# Reshaping a minibinder against a hemerythrin-like protein

The binder covered two helical stretches of its target and an adjoining loop, a surface where tryptophan, proline and leucines lay among charged and polar side chains. The target was a hemerythrin-like domain-containing protein from unclassified Acidobacteriota, possibly just one domain of it. All structures and binding outcomes here are predictions, with no measured affinities behind them.

Target sequence: MQAIVVERVMHDHVEMHARLSDWEAALGLLASPAFAESQRGLQQLWKLVPFFEKEVARHFREEENDLFPLIEAEHAASHPALTRFAGEHAEFNRQWQAYKRELLYCDAVGETHRVLELGRAIVQLLRQHMSREEAELLPLVVKS

Starting binder, 83 residues: SLEDFLEALEEGEREQIDELRALRKEVRKNPGKTYLLKNGQGKEVIYDAEQALKRLEELEGRVKRMAASVKAEFIAEYEERNQ

Predicted structure:
């Protein structure tokens, strides 16, 4: 049970890192002054929406339903940290919704700065979030 | 998988279209008001009701075209990989 949960979380993190790299590259294309590159970037940003809408939400739900209770059962003192990590999931969701609204109105080579700003902030938020989970939470499960 | 991606793409498309259609209904219910919407360059512009309906229809069309383009590209990539 414990090893399976950690393996699932790490597998999801590997996939999320790959999609974050794709997202960052697409944002770079969107920022281009060349219309063809900016249009390609916009298309790639739309292509990424299904992953961050469905798979990241599923991943966070698995963490809250499976990983966090497992840690809390063995490490009751971890409750404040687990609350903080759940709060980070909620913060992602809030920023994601704002990003989707800006993406709806975004046009190639128009005013793209809001999509760029929000997208880059979310990429950084998710990278930092996963790094902290890997450093602070996963070792608590693997330790006997 | 191809089916999972297409389902997620279609769901995302439907959500955005539903939001735009809800806004169109609001505009129709209040034709004497003006509306603050982003134009094609991303700048907020004040529209009367008739202009707002046209802009919202334009946005819906863009969502449909972008979703179709992403779908077509993904299917082509999937078929090429499975040749």
């Amino acid at each position: 049970m414990q090893a399976i949960v950690v393996e699932r979380v790490m597998h999801d993190h590997v996939e999320m890192h790959a999609r974050l790299s794709d997202w960052e590259a697409a944002l770079g294309l969107l920022a281009s002054p060349a219309f063809a590159e900016s249009q390609r970037g916009l298309q790639q940003l739309w292509k990424l929406v299904p992953f961050f809408e469905k798979e990241v939400a599923r991943h966070f739900r698995e963490e809250e339903n499976d990983l966090f209770p497992l840690i809390e059962a063995e490490h009751a003192a971890s409750h404040p940290a687990l609350t903080r990590f759940a709060g980070e999931h909620a913060e992602f969701n809030r920023q994601w919704q704002a990003y989707k609204r800006e993406l709806l109105y975004c046009d190639a080579v128009g005013e793209t700065h809001r999509v760029l700003e929000l997208g880059r902030a979310i990429v950084q938020l998710l990278r930092q979030h996963m790094s902290r989970e890997e450093a602070e939470l996963l070792p608590l499960v693997v330790k006997s | 998988s191809l089916e999972d991606f297409l389902e997620a793409l279609e769901e995302g498309e439907r959500e955005q279209i539903d939001e735009l259609r809800a806004l169109r209904k609001e505009v129709r219910k209040n034709p004497g008001k003006t509306y603050l919407l982003k134009n094609g360059q991303g700048k907020e512009v004040i529209y009367d009701a008739e202009q707002a309906l046209k802009r919202l229809e334009e946005l819906e069309g863009r969502v449909k075209r972008m979703a179709a383009s992403v779908k077509a590209e993904f299917i082509a990539e999937y078929e090429e990989r499975n040749q």

Each variant was made from the best design so far and compared with it.

## Helix 2 and the neighboring strand

S69T+V70E was inferior by the score. Binder S69 had hydrogen-bonded to target Q43, while binder V70 rested against target W46 and K47. The variant could not be placed reliably on the target. A carboxylate may suit the tryptophan poorly, but the paired substitutions left the cause open.

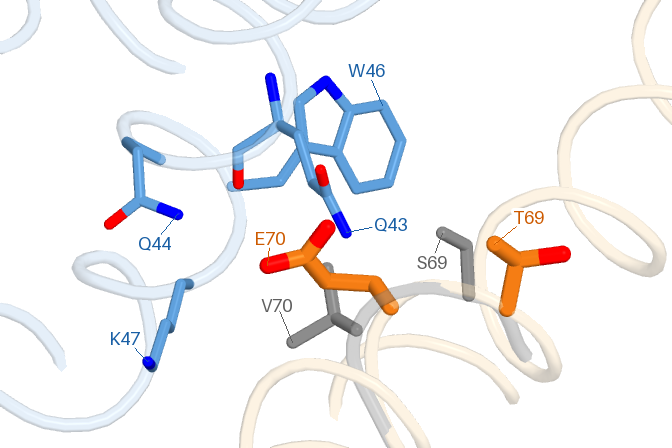
V70E and S69T, overlaid on the earlier pose near target Q43, Q44, W46 and K47, with old side chains gray, new ones orange and target residues blue. These views use one predicted model apiece and draw its polar contacts as dashes; a bond that most other predictions lack is treated as absent in the text.

E73Q also proved inferior. The binder's glutamate had formed a salt bridge with target R40 and a hydrogen bond with Q43. Glutamine keeps the shape but drops the charge, and the pose became uncertain, suggesting that the charge mattered.

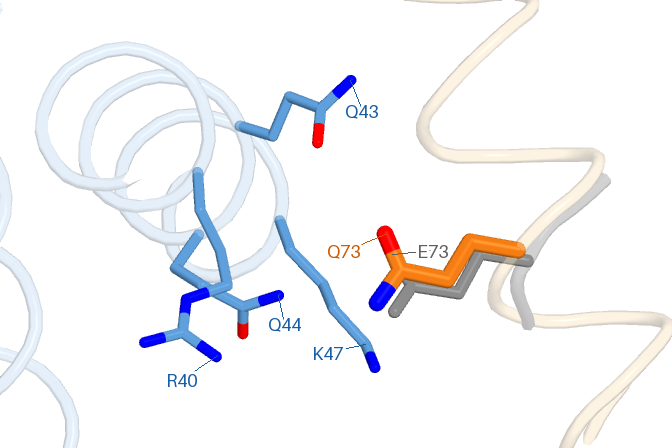
E73Q beside target R40, Q43, Q44 and K47.

The score rated R62F inferior. Binder R62 had hydrogen-bonded to the backbone of target L104 and C106 and paired with D107. Phenylalanine can do neither, but without a dependable pose, what its ring did instead was unknown.

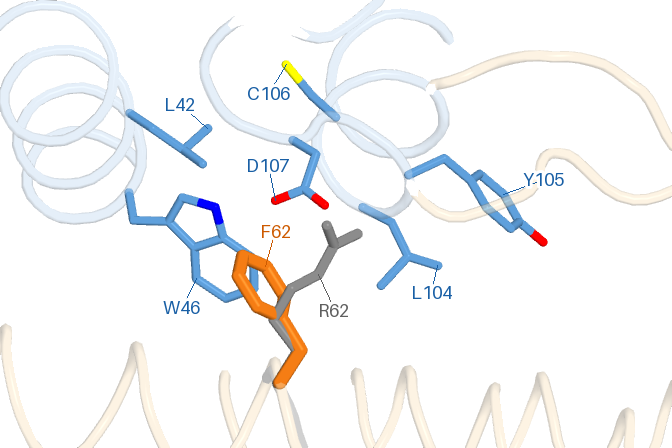
R62F, overlaid on the earlier pose near target L42, W46 and L104 through D107.

L37T+L59A was inferior too, and the starting design stayed. Binder L59 in helix 2 had leaned on target Y105, which L37 in the first strand only grazed. Trimming both may have removed nonpolar cover from the tyrosine, though no trustworthy pose emerged to show it.

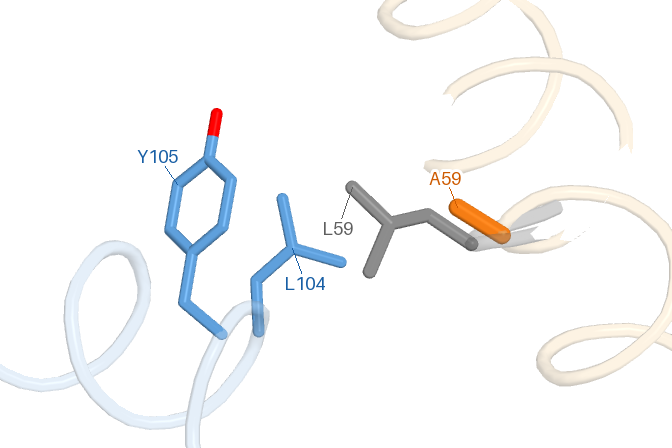
L59A, overlaid on the earlier pose near target L104 and Y105.

## The surface around target W46 and K47

F5Q was far superior by the score and became the best design so far. Binder F5, in helix 1, had lain against target K47 and P50. Glutamine made no lasting target contact, but binder E73 and F74 now packed against K47. The ring may have been keeping helix 2 from settling there.

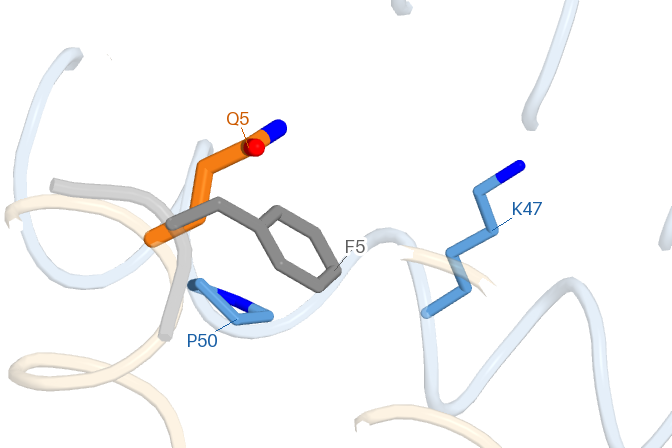
F5Q beside target K47 and P50.

M66R came out inferior. Binder M66, in helix 2, had nestled against target L42, Q43 and W46. Arginine still touched L42 and W46 and hydrogen-bonded to target Q39 and Q43. Binder E73 gained packing on target Q43 but lost a hydrogen bond to Q44. The new polar bonds apparently did not make up for placing a charge in a largely nonpolar patch.

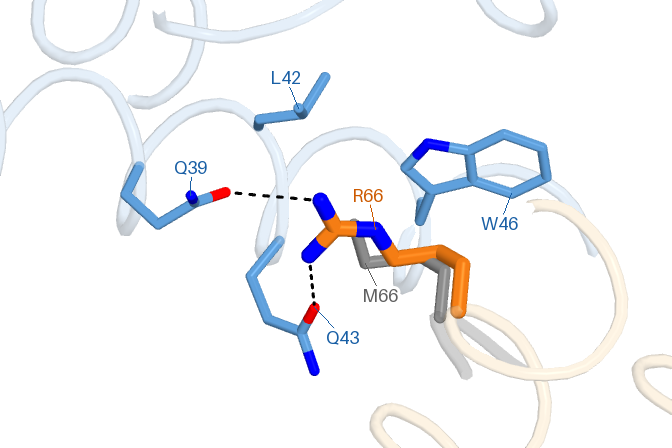
M66R among target Q39, L42, Q43 and W46.

E11D+G12F was superior and was carried forward. Shortening binder E11 in helix 1 removed its salt bridge with target K54. Next door, glycine had made no consistent contact, whereas F12 reached target W46, V49 and K100. An aromatic ring suits such nonpolar surface, including a lysine's hydrocarbon stem, although this pair alone could not assign the credit.

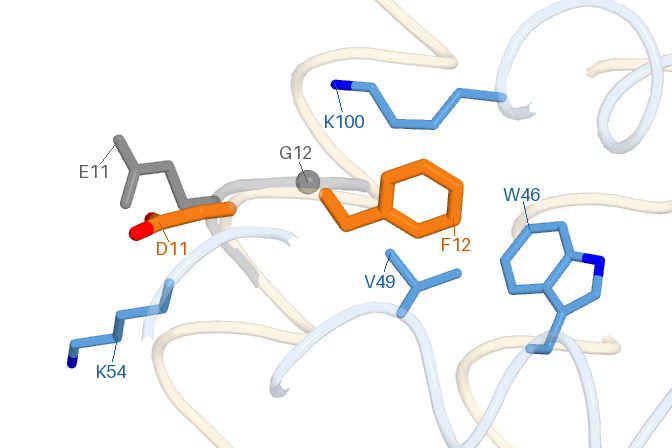
G12F and E11D near target W46, V49, K54 and K100.

## The target's D107 loop and the K54 edge

R62N left the score essentially level and was not kept. By now, binder R62 hydrogen-bonded to the backbone of target Y105, and both packed and formed a salt bridge with D107. Asparagine only brushed D107, so those interactions seemed to bring little net benefit in this design.

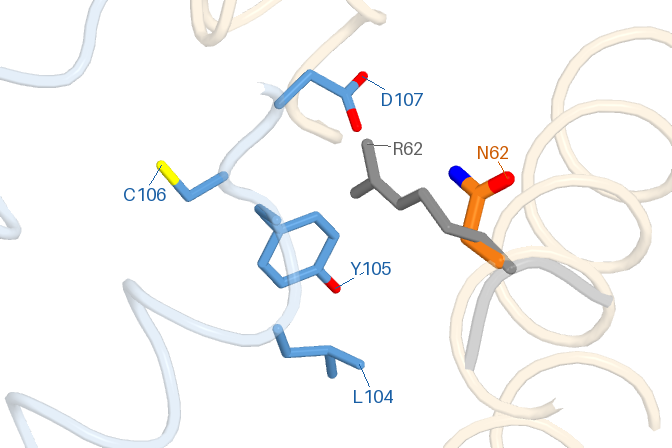
R62N beside target L104, Y105, C106 and D107.

The reversion D11E made no appreciable difference, and D11 stayed. Glutamate restored the salt bridge with target K54, perhaps too exposed to water to contribute much. Since position 11 hardly mattered, the earlier gain pointed to G12F.

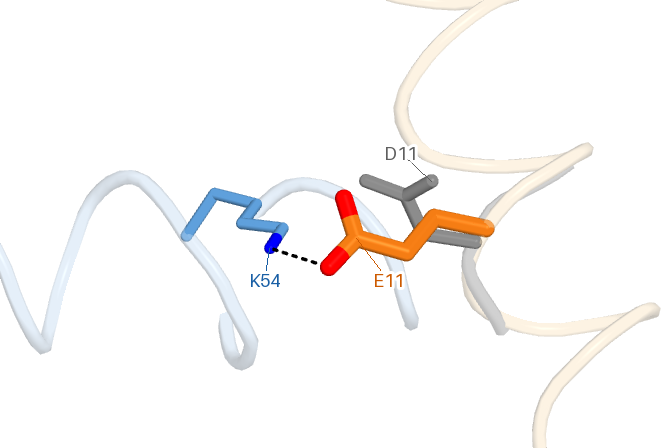
D11E beside target K54.

R62F, tried again, was superior by the score and became the best design so far. In place of arginine's polar bonds, the ring packed against target L42, W46, C106 and D107. Binder R55 took over the salt bridge with D107, and binder L59 also packed against that aspartate. The same substitution had been inferior before F5Q and E11D+G12F. Those changes may have seated the binder so that the ring could reach this nonpolar surface, a reminder that a substitution's effect depends on its background.

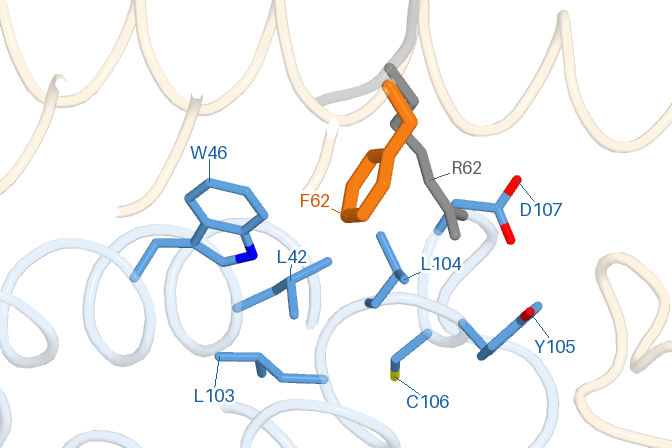
R62F among target L42, W46 and L103 through D107.

K43R was neither superior nor inferior and was set aside. Binder K43, in the second strand, had no persistent target contact. Arginine lay against target E111 and formed a salt bridge with it, but this peripheral pairing apparently added little.

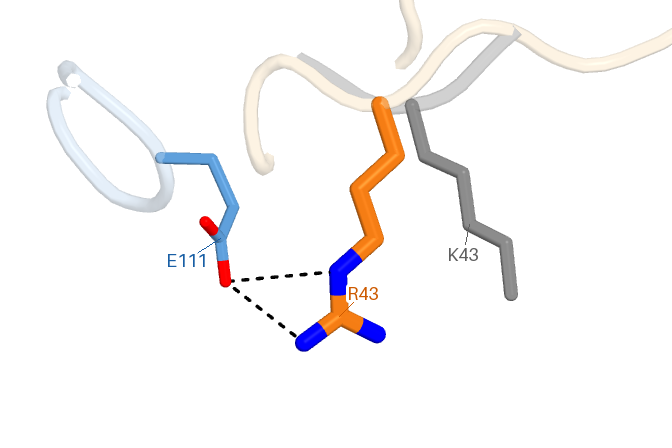
K43R beside target E111.

## Helix 2 along target Q43

By the score, S69Q+F74Q was inferior. Binder Q69 kept serine's hydrogen bond to target Q43. Binder F74 had covered target K47 and P50, whereas glutamine scarcely reached K47. Binder E73 also lost its hydrogen bond to Q43 and its packing and salt bridge with K47. Losing the ring was the likelier cause, though neither substitution was tried alone.

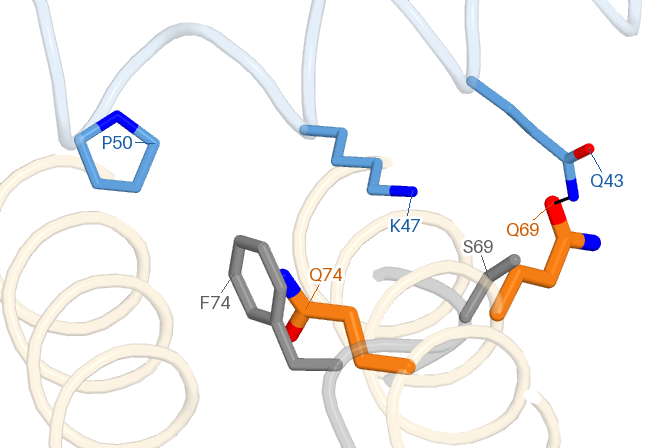
F74Q and S69Q near target Q43, K47 and P50.

## The strand-side rim and the W46 patch

K38P+K43R scored about even and was not adopted. Proline in the binder's first strand kept lysine's packing on target Y105 but gave up its salt bridge with E102. Binder R43 found no stable partner this time, while binder Q41 gained packing on target E111. The lost ion pair seemed dispensable.

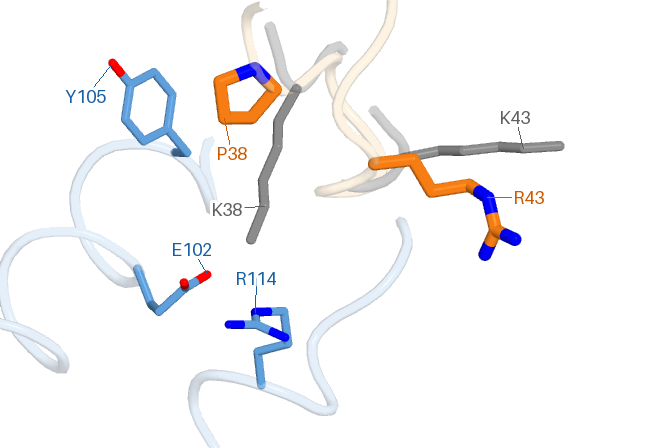
K38P and K43R near target E102, Y105 and R114.

M66D was far inferior. Methionine's packing on target L42, Q43 and W46 vanished, and aspartate sat near the like charge of target D107. The binder shifted: its Q5 and F12 gained contacts with target P50 and L103, respectively, and its D4 approached another like charge, target E55. Binder L20 left target L104, and binder K38 lost target E102. Together with M66R, this suggested that position 66 needed an uncharged, nonpolar side chain.

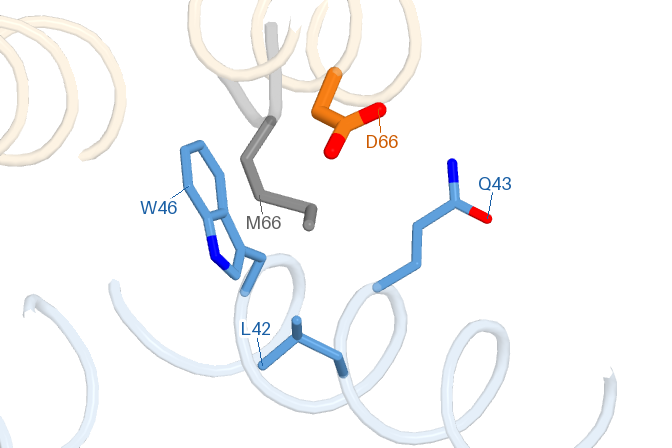
M66D beside target L42, Q43 and W46.

For G40S+K43R the score hardly moved, and the pair was dropped. Binder G40, in a loop, had skimmed target D107 through G110. Serine touched most of that stretch just as lightly, and binder R43 again held no contact, so the interface changed little.

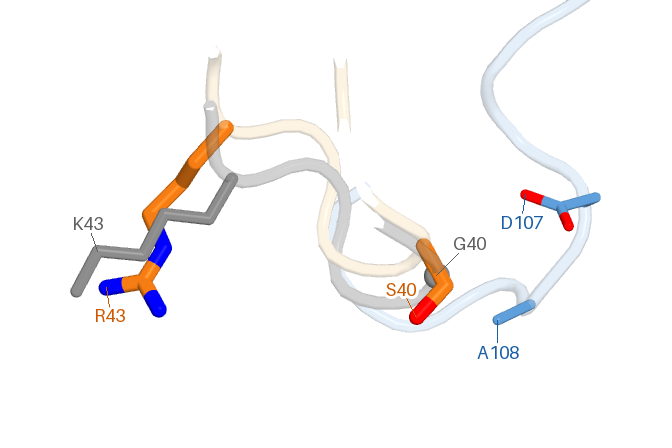
G40S and K43R near target D107 and A108.

L23F+K38P was likewise on a par with the best design so far and was not retained. Binder position 23, in helix 1, made only glancing contact with target Y105 as either leucine or phenylalanine. Binder P38 again kept Y105 and lost E102, with no evident penalty.

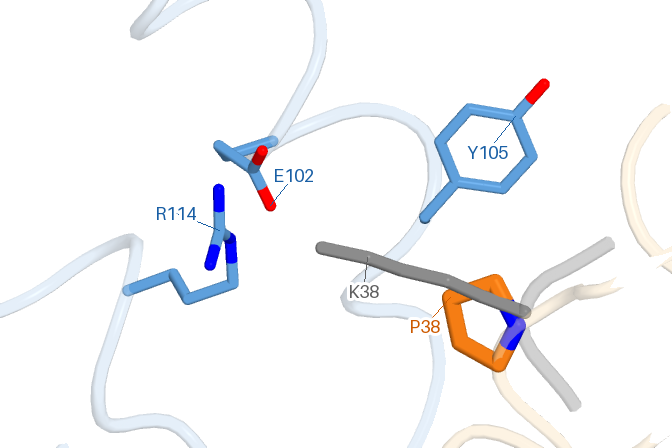
K38P beside target E102, Y105 and R114.

## The assembled interface

The best design overall carried F5Q+E11D+G12F+R62F. It was far superior to the start by the score, and its interface was predicted with confidence.

Final binder: SLEDQLEALEDFEREQIDELRALRKEVRKNPGKTYLLKNGQGKEVIYDAEQALKRLEELEGFVKRMAASVKAEFIAEYEERNQ

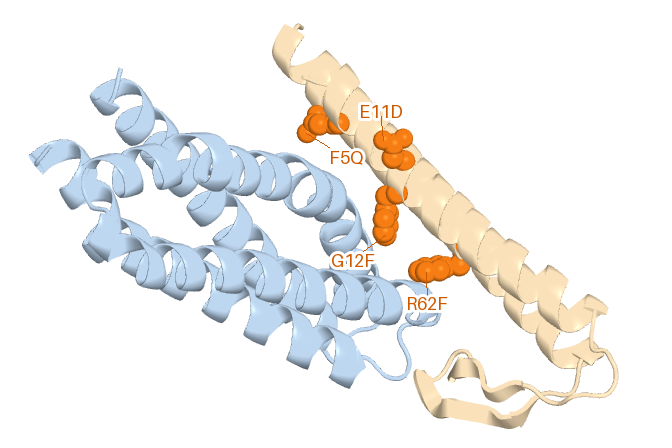
The final complex, with the target pale blue, the binder pale orange and side chains that differ from the start as orange spheres.

The predictions favored nonpolar cover around target W46, supplied by binder F12, F62, V63, M66 and V70. Position 12 suited an aromatic ring, as did 62 once the helix 1 substitutions were present. At 66, methionine was preferred to either charge, and especially to aspartate.

Around target K47, the predictions favored an acidic binder residue at 73 and glutamine over phenylalanine at 5. Paired substitutions gave more tentative support to keeping binder F74, V70 and the L59 that lay against target Y105. Salt bridges at the rim, from binder positions 11, 38 and 43, made little difference to predicted binding. The changes to avoid were putting charge into the W46 patch, neutralizing binder E73 and, probably, stripping the nonpolar side chains that covered target K47, P50 and Y105 from helix 2.